Nanobody mutations against a RelE/StbE family toxin

The target is a type II toxin-antitoxin system mRNA interferase toxin of the RelE/StbE family, from Acidobacteriota.

Target sequence: MKRIRWAAAAADDLEAIHDYLQKHYPASTKSTIHRLYDAARSLRRMPYRGRTGVTEGTRELVLAPLPYIIVYAVEQDVIHVFRVLHAAQDWQ

Starting nanobody, numbered sequentially along the chain: QVQLQESGGGLVQPGGSLRLSCAASGRTSSLDFMGWFRQAPGKGREFVASILIIDDSTDYTDSVKGRFTISRDNAKNTMYLQMNNLKPEDTATYYCARSEPGYLPEEPSDITHWGQGTQVTVSS

Here is the predicted structure of the unmutated complex.
């Protein structure tokens, strides 16, 4: 299986998401974080399940119904996660 | 900054049990993983078990499933590994491990902080 490596920006994104959820949706914070980690882990088995990304060489895993997108690339031995984006930030 | 201290290792007969402890100090995040790796003589460190701090969800390597249980006490900032039905192949140095957010703790290179290790020897 391929390894997963997170960029610092993606780790920062995850921390920002956690802080937002804890403040505004505390009851769903734990389950949402768990689902984000599970979605990233699924890329080991299914590295191409995400759609082709806007940036060349990237892919996007859309986590509907959760409003998150994992931006990543598939390399020979590594899946590199670049960002975890909030798909609908206008409703904050 | 993060300090990890293992304890609870020792010599045990096959079929026996041990409970390892890992006391953590310093700043921690609920988004971190904690876990256990082990190193048998002449081999690299291998993943044993992990626990996600925020929800205590766990993962185990196949060879220990059903025999080992990882848990933690948030108030004491301490993680445990209950090892039952120990076998000679479980003989190794066991290391407490912590990874930062985004680092899934499956390979040694995923780990940002290591303890010093505690020896577990299973022999008659």
């Amino acid at each position: 299986m391929k390894r997963i490596r997170w960029a610092a920006a993606a780790a920062d994104d995850l921390e920002a998401i956690h802080d937002y959820l804890q403040k505004h949706y505390p009851a769903s914070t734990k389950s949402t974080i768990h689902r984000l980690y599970d979605a990233a882990r699924s890329l080991r088995r299914m590295p191409y399940r995400g759609r082709t990304g806007v940036t060349e060489g990237t892919r996007e895993l859309v986590l509907a119904p959760l409003p998150y997108i994992i931006v990543y690339a598939v390399e020979q031995d590594v899946i590199h996660v670049f960002r975890v984006l909030h798909a609908a930030q206008d409703w904050q | 900054q993060v300090q990890l201290q293992e304890s609870g290792g020792g010599l045990v007969q096959p079929g026996g049990s041990l409970r390892l402890s890992c006391a953590a100090s310093g700043r921690t995040s609920s988004l971190d993983f904690m876990g256990w790796f082990r190193q048998a003589p002449g081999k690299g460190r291998e993943f044993v078990a992990s626990i996600l701090i925020i929800d205590d969800s766990t993962d185990y390597t196949d060879s220990v499933k059903g025999r080992f249980t990882i848990s933690r006490d948030n108030a004491k900032n301490t993680m445990y590994l209950q090892m039952n039905n120990l076998k000679p192949e479980d003989t190794a140095t066991y290391y407490c491990a912590r990874s930062e957010p985004g680092y899934l703790p499956e390979e040694p290179s995923d780990i940002t902080h290591w303890g010093q290790g505690t020896q577990v020897t299973v022999s008659s």

However reasonable they look, all structures and binding effects here are computed, not measured.

Mutant 1. Changing Leu104 to Ile in the binder's CDR3 is predicted to boost binding. The starting nanobody has no reliable modelled placement, whereas the mutant docks with Ile104 against target Tyr37 and Arg41. A hydrophobic side chain suits an aromatic ring and an arginine's aliphatic stem, but leucine is hydrophobic too, so the contacts do not explain the gain. This mutant becomes the template.

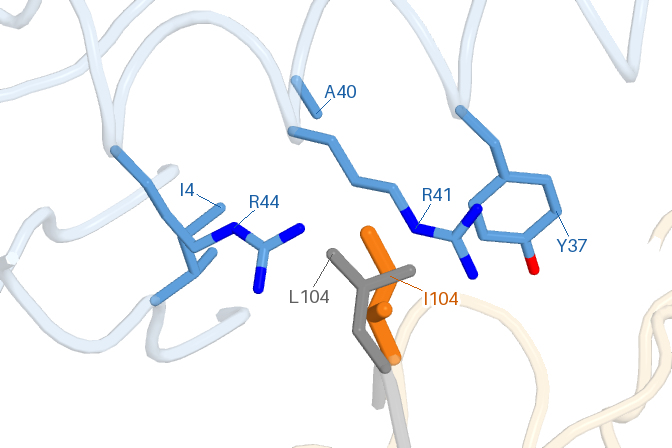
Leu104 to Ile near target Tyr37, Arg41 and Arg44, with the old side chain gray, the new one orange and target residues blue. Here and below, any dashes link polar atoms that lie close in one sampled model; only those that persist from model to model count as bonds in the text.

Mutant 2. Asp59 to Arg, in CDR2, is predicted to diminish binding sharply. Asp59 only grazes target Arg41 and Arg44, and the mutant has no dependable pose. Swapping a negative charge for a positive one beside these arginines could cause repulsion. The template keeps Asp59.

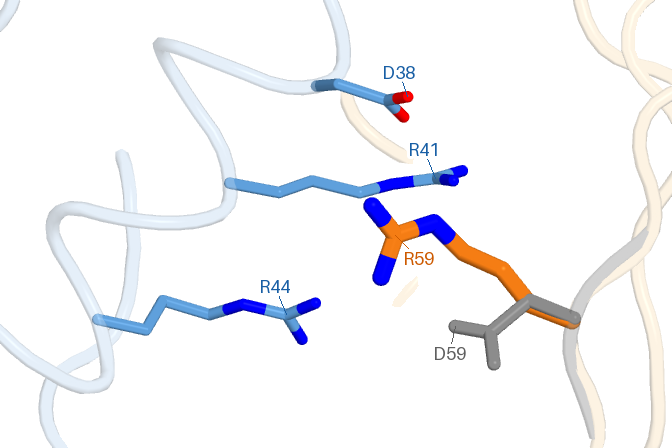
Asp59 to Arg, overlaid on the template's pose, with target Asp38, Arg41 and Arg44.

Mutant 3. With Asp110 to Ala in CDR3, binding is predicted to diminish greatly. Asp110 forms a salt bridge with Arg5 on a target strand. Alanine cannot pair with that charge, which may be why the complex no longer takes a clear shape. The mutation is dropped.

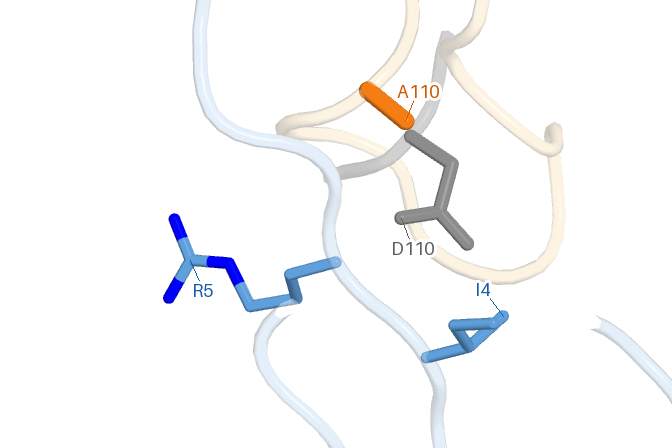
Asp110 to Ala beside target Ile4 and Arg5.

Mutant 4. Ser30 to Glu in CDR1 and Asp59 to Arg in CDR2 are together predicted to boost binding greatly. Ser30 hardly reaches target His18, but the longer Glu30 lies against it and forms a hydrogen bond. Arg59 rests on target Arg41 despite their like charges, and binder Glu106 gains a salt bridge to Arg41 that may offset the repulsion. Since Arg59 alone fares badly, Glu30 makes the difference in this background, though whether Arg59 then helps is unknown. Both enter the template.

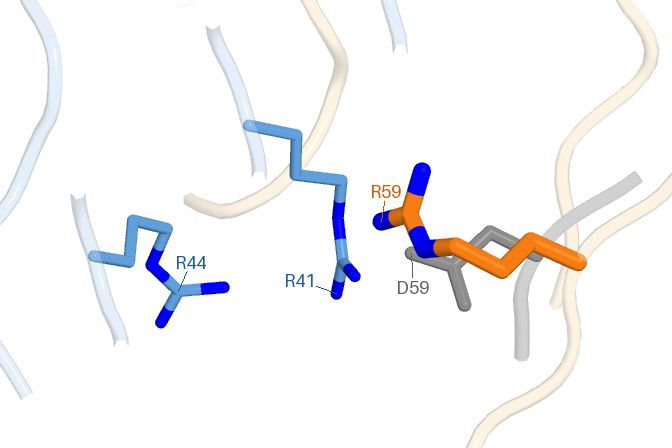
Asp59 to Arg beside target Arg41 and Arg44.

Mutant 5. Leu31 to Gln in CDR1, Asp55 to Phe in CDR2 and Ser109 to Asp in CDR3 are predicted to diminish binding severely. Leu31 nestles among target Leu14, Glu15, His18 and Ile33, with its backbone hydrogen-bonded to Tyr37. Asp55 touches and hydrogen-bonds to target His34, while Ser109 only brushes target Arg3. The mutant has no settled placement. Polar glutamine may suit the partly hydrophobic patch poorly, and phenylalanine cannot keep aspartate's hydrogen bond, but the effects cannot be separated. None is kept.

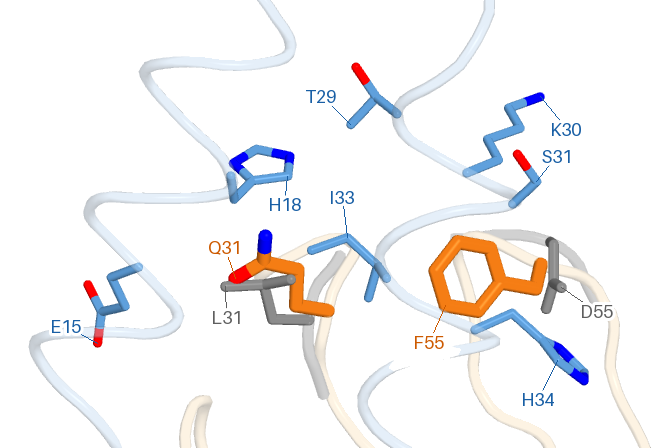
Leu31 to Gln and Asp55 to Phe, overlaid on the template's pose, with target Glu15, His18, Ile33 and His34 among the residues drawn.

Mutant 6. Combining Phe33 to Trp in CDR1 with Ser57 to Asp in CDR2 is predicted to diminish binding substantially. In the template, Phe33 leans on target Tyr37 and Ser57 hydrogen-bonds to target His34. The mutant cannot be placed reliably. Tryptophan may be too large, or aspartate may be a poor substitute for the small neutral hydroxyl. The template stands.

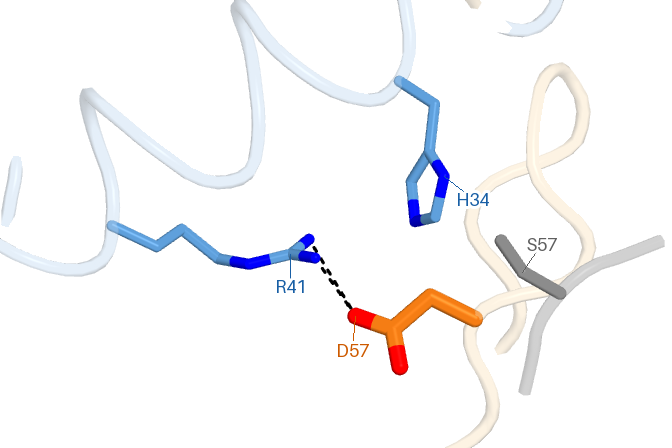
Ser57 to Asp near target His34 and Arg41.

Mutant 7. For Ser57 to Ala and Arg59 to Gly in CDR2, plus Gly102 to Val in CDR3, binding is predicted to diminish steeply. Alanine lacks the hydroxyl that bonds to target His34, and glycine has no side chain to rest on target Arg41. Gly102 makes backbone hydrogen bonds to target Trp6 and Tyr37, a close approach that valine could obstruct. Any of these might account for the uncertain pose, and all are discarded.

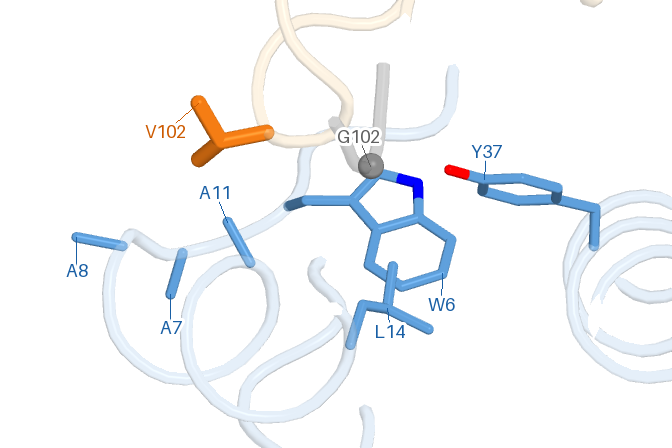
Gly102 to Val near target Trp6, Ala11, Leu14 and Tyr37.

Mutant 8. Ile54 to Phe and Ser57 to Asn, both in CDR2, are predicted to diminish binding heavily. Ile54 fits against Lys30 and Ile33 on a target helix, where a rigid ring may be too bulky. Asparagine can hydrogen-bond, but might meet target His34 at a different angle from serine. No convincing pose emerges, and the template is retained. Each Ser57 replacement so far comes with other mutations, so serine's own importance is unproven.

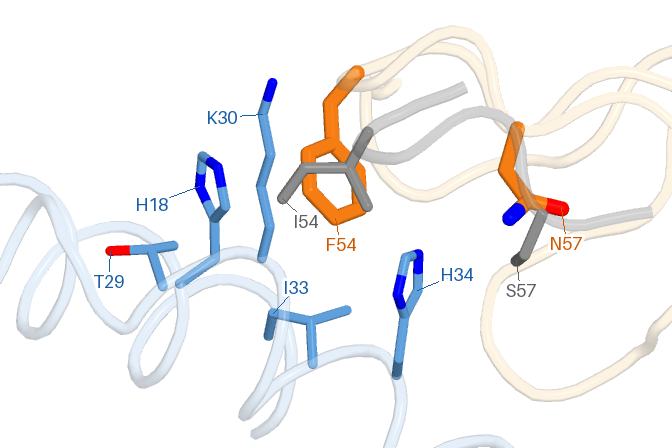
Ile54 to Phe and Ser57 to Asn near target Lys30, Ile33 and His34.

Mutant 9. The CDR3 pair Gly102 to Ser and Asp110 to Gly is predicted to diminish binding drastically. In this template Asp110 merely skims target Ile4, without its earlier salt bridge, while the Gly102 backbone bonds to target Trp6 and Tyr37. The mutant's placement is unresolved. Even a small side chain may crowd position 102, although glycine at 110 could also loosen the loop. Neither is adopted.

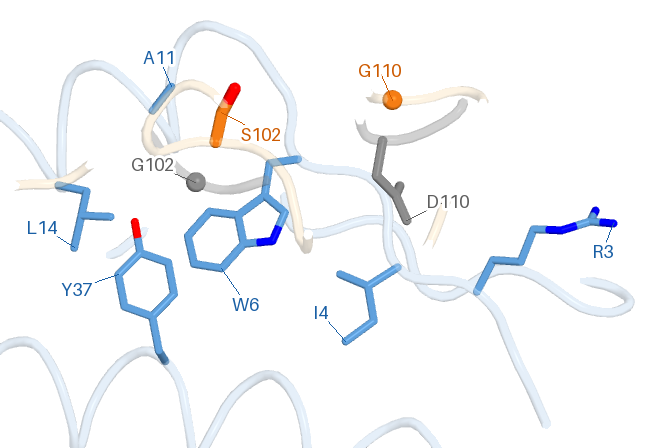
Gly102 to Ser and Asp110 to Gly near target Arg3, Ile4, Trp6 and Tyr37.

Mutant 10. Changing Glu106 to Tyr in CDR3 is predicted to diminish binding greatly. Glu106 forms salt bridges with target Arg41 and Arg44 and also lies along Arg44. With neutral tyrosine, the model finds no reliable pose. Because this is a single mutation, it is good evidence that the negative charge matters here, perhaps especially with binder Arg59 also beside Arg41. Glu106 stays.

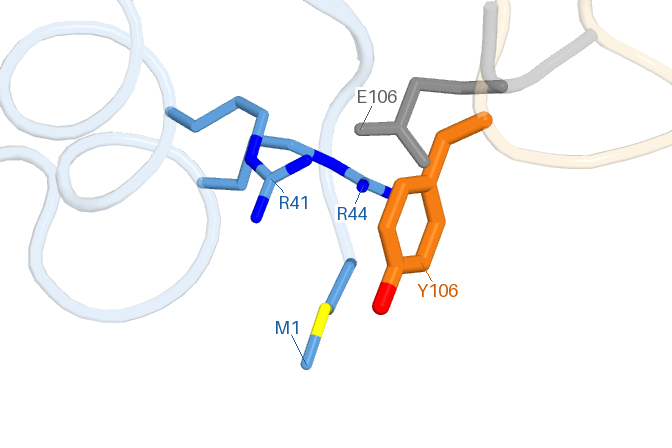
Glu106 to Tyr with target Met1, Arg41 and Arg44.

Mutant 11. Leu52 to Arg in CDR2, with Glu106 to Ser and Glu107 to Pro in CDR3, is predicted to diminish binding sharply. The template sets Leu52 against target Tyr37, Glu106 against Arg41 and Arg44, and Glu107 against Arg3. The mutant has no well-defined placement. Losing Glu106 might be enough, as mutant 10 suggests, but the set also adds positive charge facing a basic surface and constrains the loop with proline. The template is unchanged.

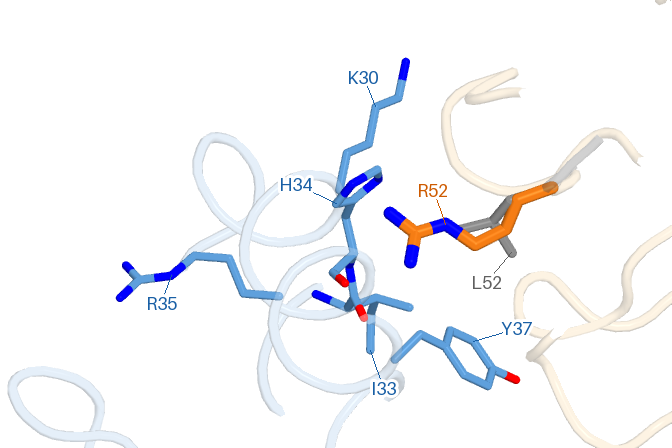
Leu52 to Arg, overlaid on the template's pose, with target Lys30, Ile33, His34, Arg35 and Tyr37.

Mutant 12. Glu107 to Val, in CDR3, is predicted to diminish binding. Valine still contacts target Arg3, as glutamate does, but binder Tyr103 loses its packing against target Trp6 and its hydrogen bond to that residue's backbone. The cost may therefore come from a shift elsewhere in the loop, along with the loss of a charge suited to this arginine-rich area. Glu107 is retained.

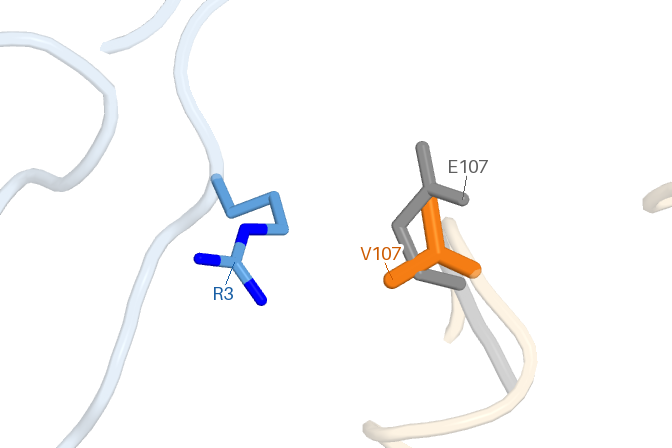
Glu107 to Val beside target Arg3.

Mutant 13. Pro105 to Ala in CDR3 is predicted to leave binding about the same. Neither residue contacts the target consistently. Binder Glu106 stops packing against target Arg44, and Glu107 against target Arg3, so those contacts appear dispensable. With no clear gain, the template keeps proline.

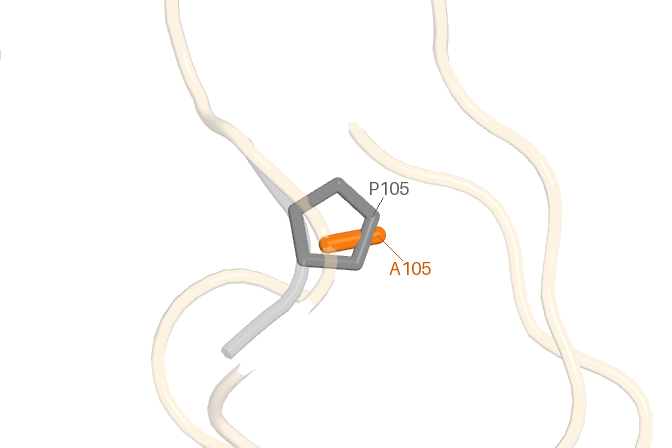
Pro105 to Ala, with no target residue near enough to draw.

Mutant 14. Ser99 to Ala, Ile104 to Leu and Pro105 to Ala, all in CDR3, are predicted to boost binding. Positions 99 and 105 make no lasting target contact before or after, and Leu104 sits against target Tyr37 and Arg41 just as isoleucine does. The packing contacts lost in mutant 13 disappear again, but binder Tyr103 now packs against target Arg5, and binder Glu107 gains a salt bridge to target Arg44. The loop may be settling differently, though no single mutation can be credited. All three join the template, restoring the original leucine at 104.

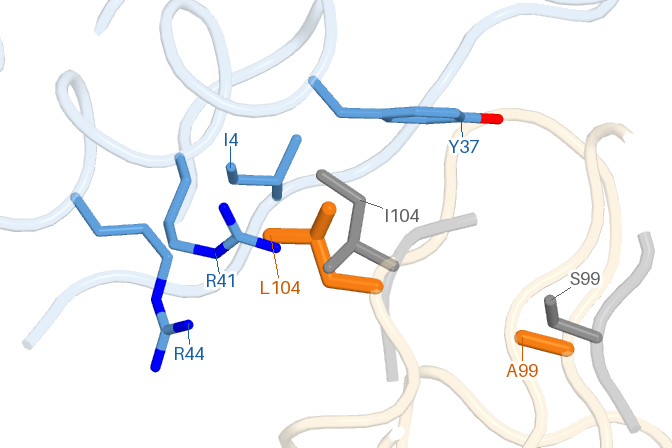
Ile104 to Leu and Ser99 to Ala, with target Ile4, Tyr37, Arg41 and Arg44.

Mutant 15. With Tyr103 to Arg in CDR3, binding is predicted to diminish. Tyr103 lies against target Arg5 and Trp6 and hydrogen-bonds to the Trp6 backbone. Arginine loses these interactions and puts a positive charge close to Arg5. Both lost packing and repulsion probably contribute, and the template keeps tyrosine.

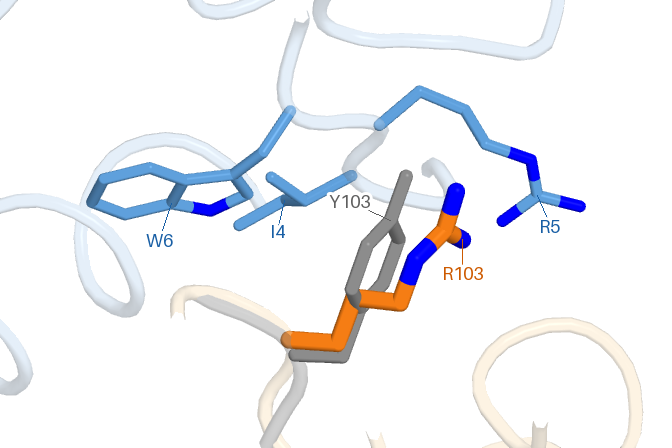
Tyr103 to Arg beside target Ile4, Arg5 and Trp6.

Mutant 16. Tyr103 to Glu, at the same CDR3 position, is predicted to diminish binding. Glutamate forms a salt bridge with target Arg5 and keeps a hydrogen bond to the target Trp6 backbone, while binder Ser109 gains a hydrogen bond to Arg5. However, the ring's packing is gone, and binder Leu104 loses contact with target Tyr37. Since either charge does worse than tyrosine, aromatic packing seems to matter more here than charge pairing. Tyr103 remains.

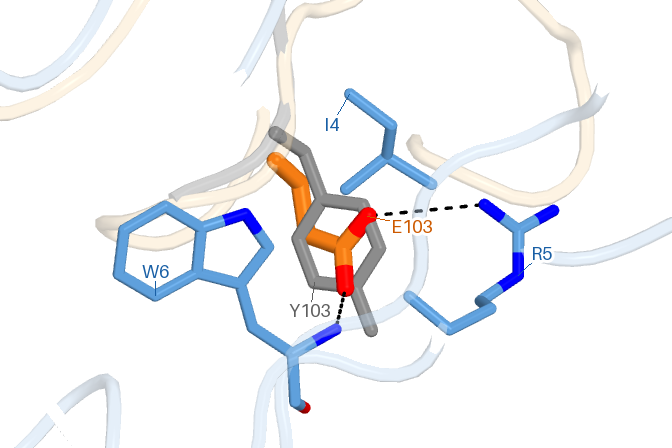
Tyr103 to Glu beside target Ile4, Arg5 and Trp6.

Mutant 17. Leu31 to Phe in CDR1 is predicted to diminish binding severely. Leucine fits among target Leu14, Glu15, His18 and Ile33 and bonds to Tyr37 through its backbone, whereas the mutant has no trustworthy pose. Phenylalanine is also hydrophobic, so its size and shape are the likely problem. Together with mutant 5, this suggests a site that favors a medium-sized aliphatic residue. The mutation is dropped.

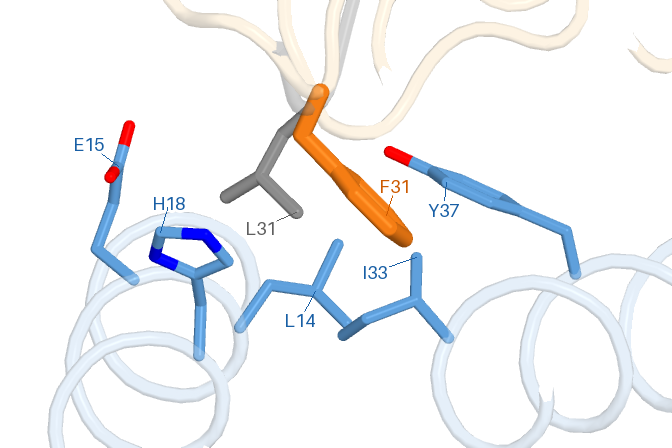
Leu31 to Phe, overlaid on the template's pose, with target Leu14, Glu15, His18, Ile33 and Tyr37.

The best design overall is mutant 14, which has a confidently modelled interface and is predicted to bind far better than the starting nanobody. It carries Ser30 to Glu, Asp59 to Arg, Ser99 to Ala and Pro105 to Ala.

Final sequence: QVQLQESGGGLVQPGGSLRLSCAASGRTSELDFMGWFRQAPGKGREFVASILIIDDSTRYTDSVKGRFTISRDNAKNTMYLQMNNLKPEDTATYYCARAEPGYLAEEPSDITHWGQGTQVTVSS

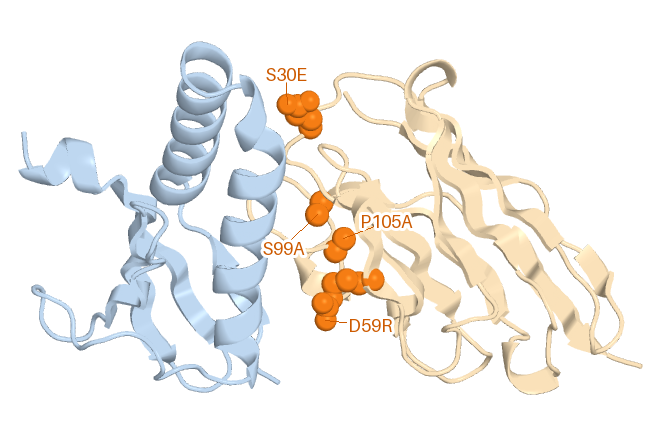
The whole final complex, with the target pale blue, the binder pale orange and side chains that differ from the start as orange spheres.

The predictions favor a binder that surrounds target Tyr37 with hydrophobic side chains, here Phe33, Leu52 and either leucine or isoleucine at 104. On the target's helices, they favor Leu31 in the patch around Leu14 and Ile33, and Glu30 reaching His18. Binder Ile54 against target Lys30 and Ile33, and the small polar Asp55 and Ser57 at target His34, also look worth keeping, though they are only changed in combination.

The target's Arg41 and Arg44 favor acidic partners, above all binder Glu106, supported by Glu107. Its strand at Arg5 and Trp6 favors the aromatic ring of binder Tyr103, with Gly102 apparently letting the backbone come close. The predictions argue against extra bulk at binder position 31, probably any side chain at 102, either charge at 103, and removing the acids at 106 and 107. Positive charge near the target's arginines calls for caution, since binder Arg59 is tolerated here only alongside Glu30.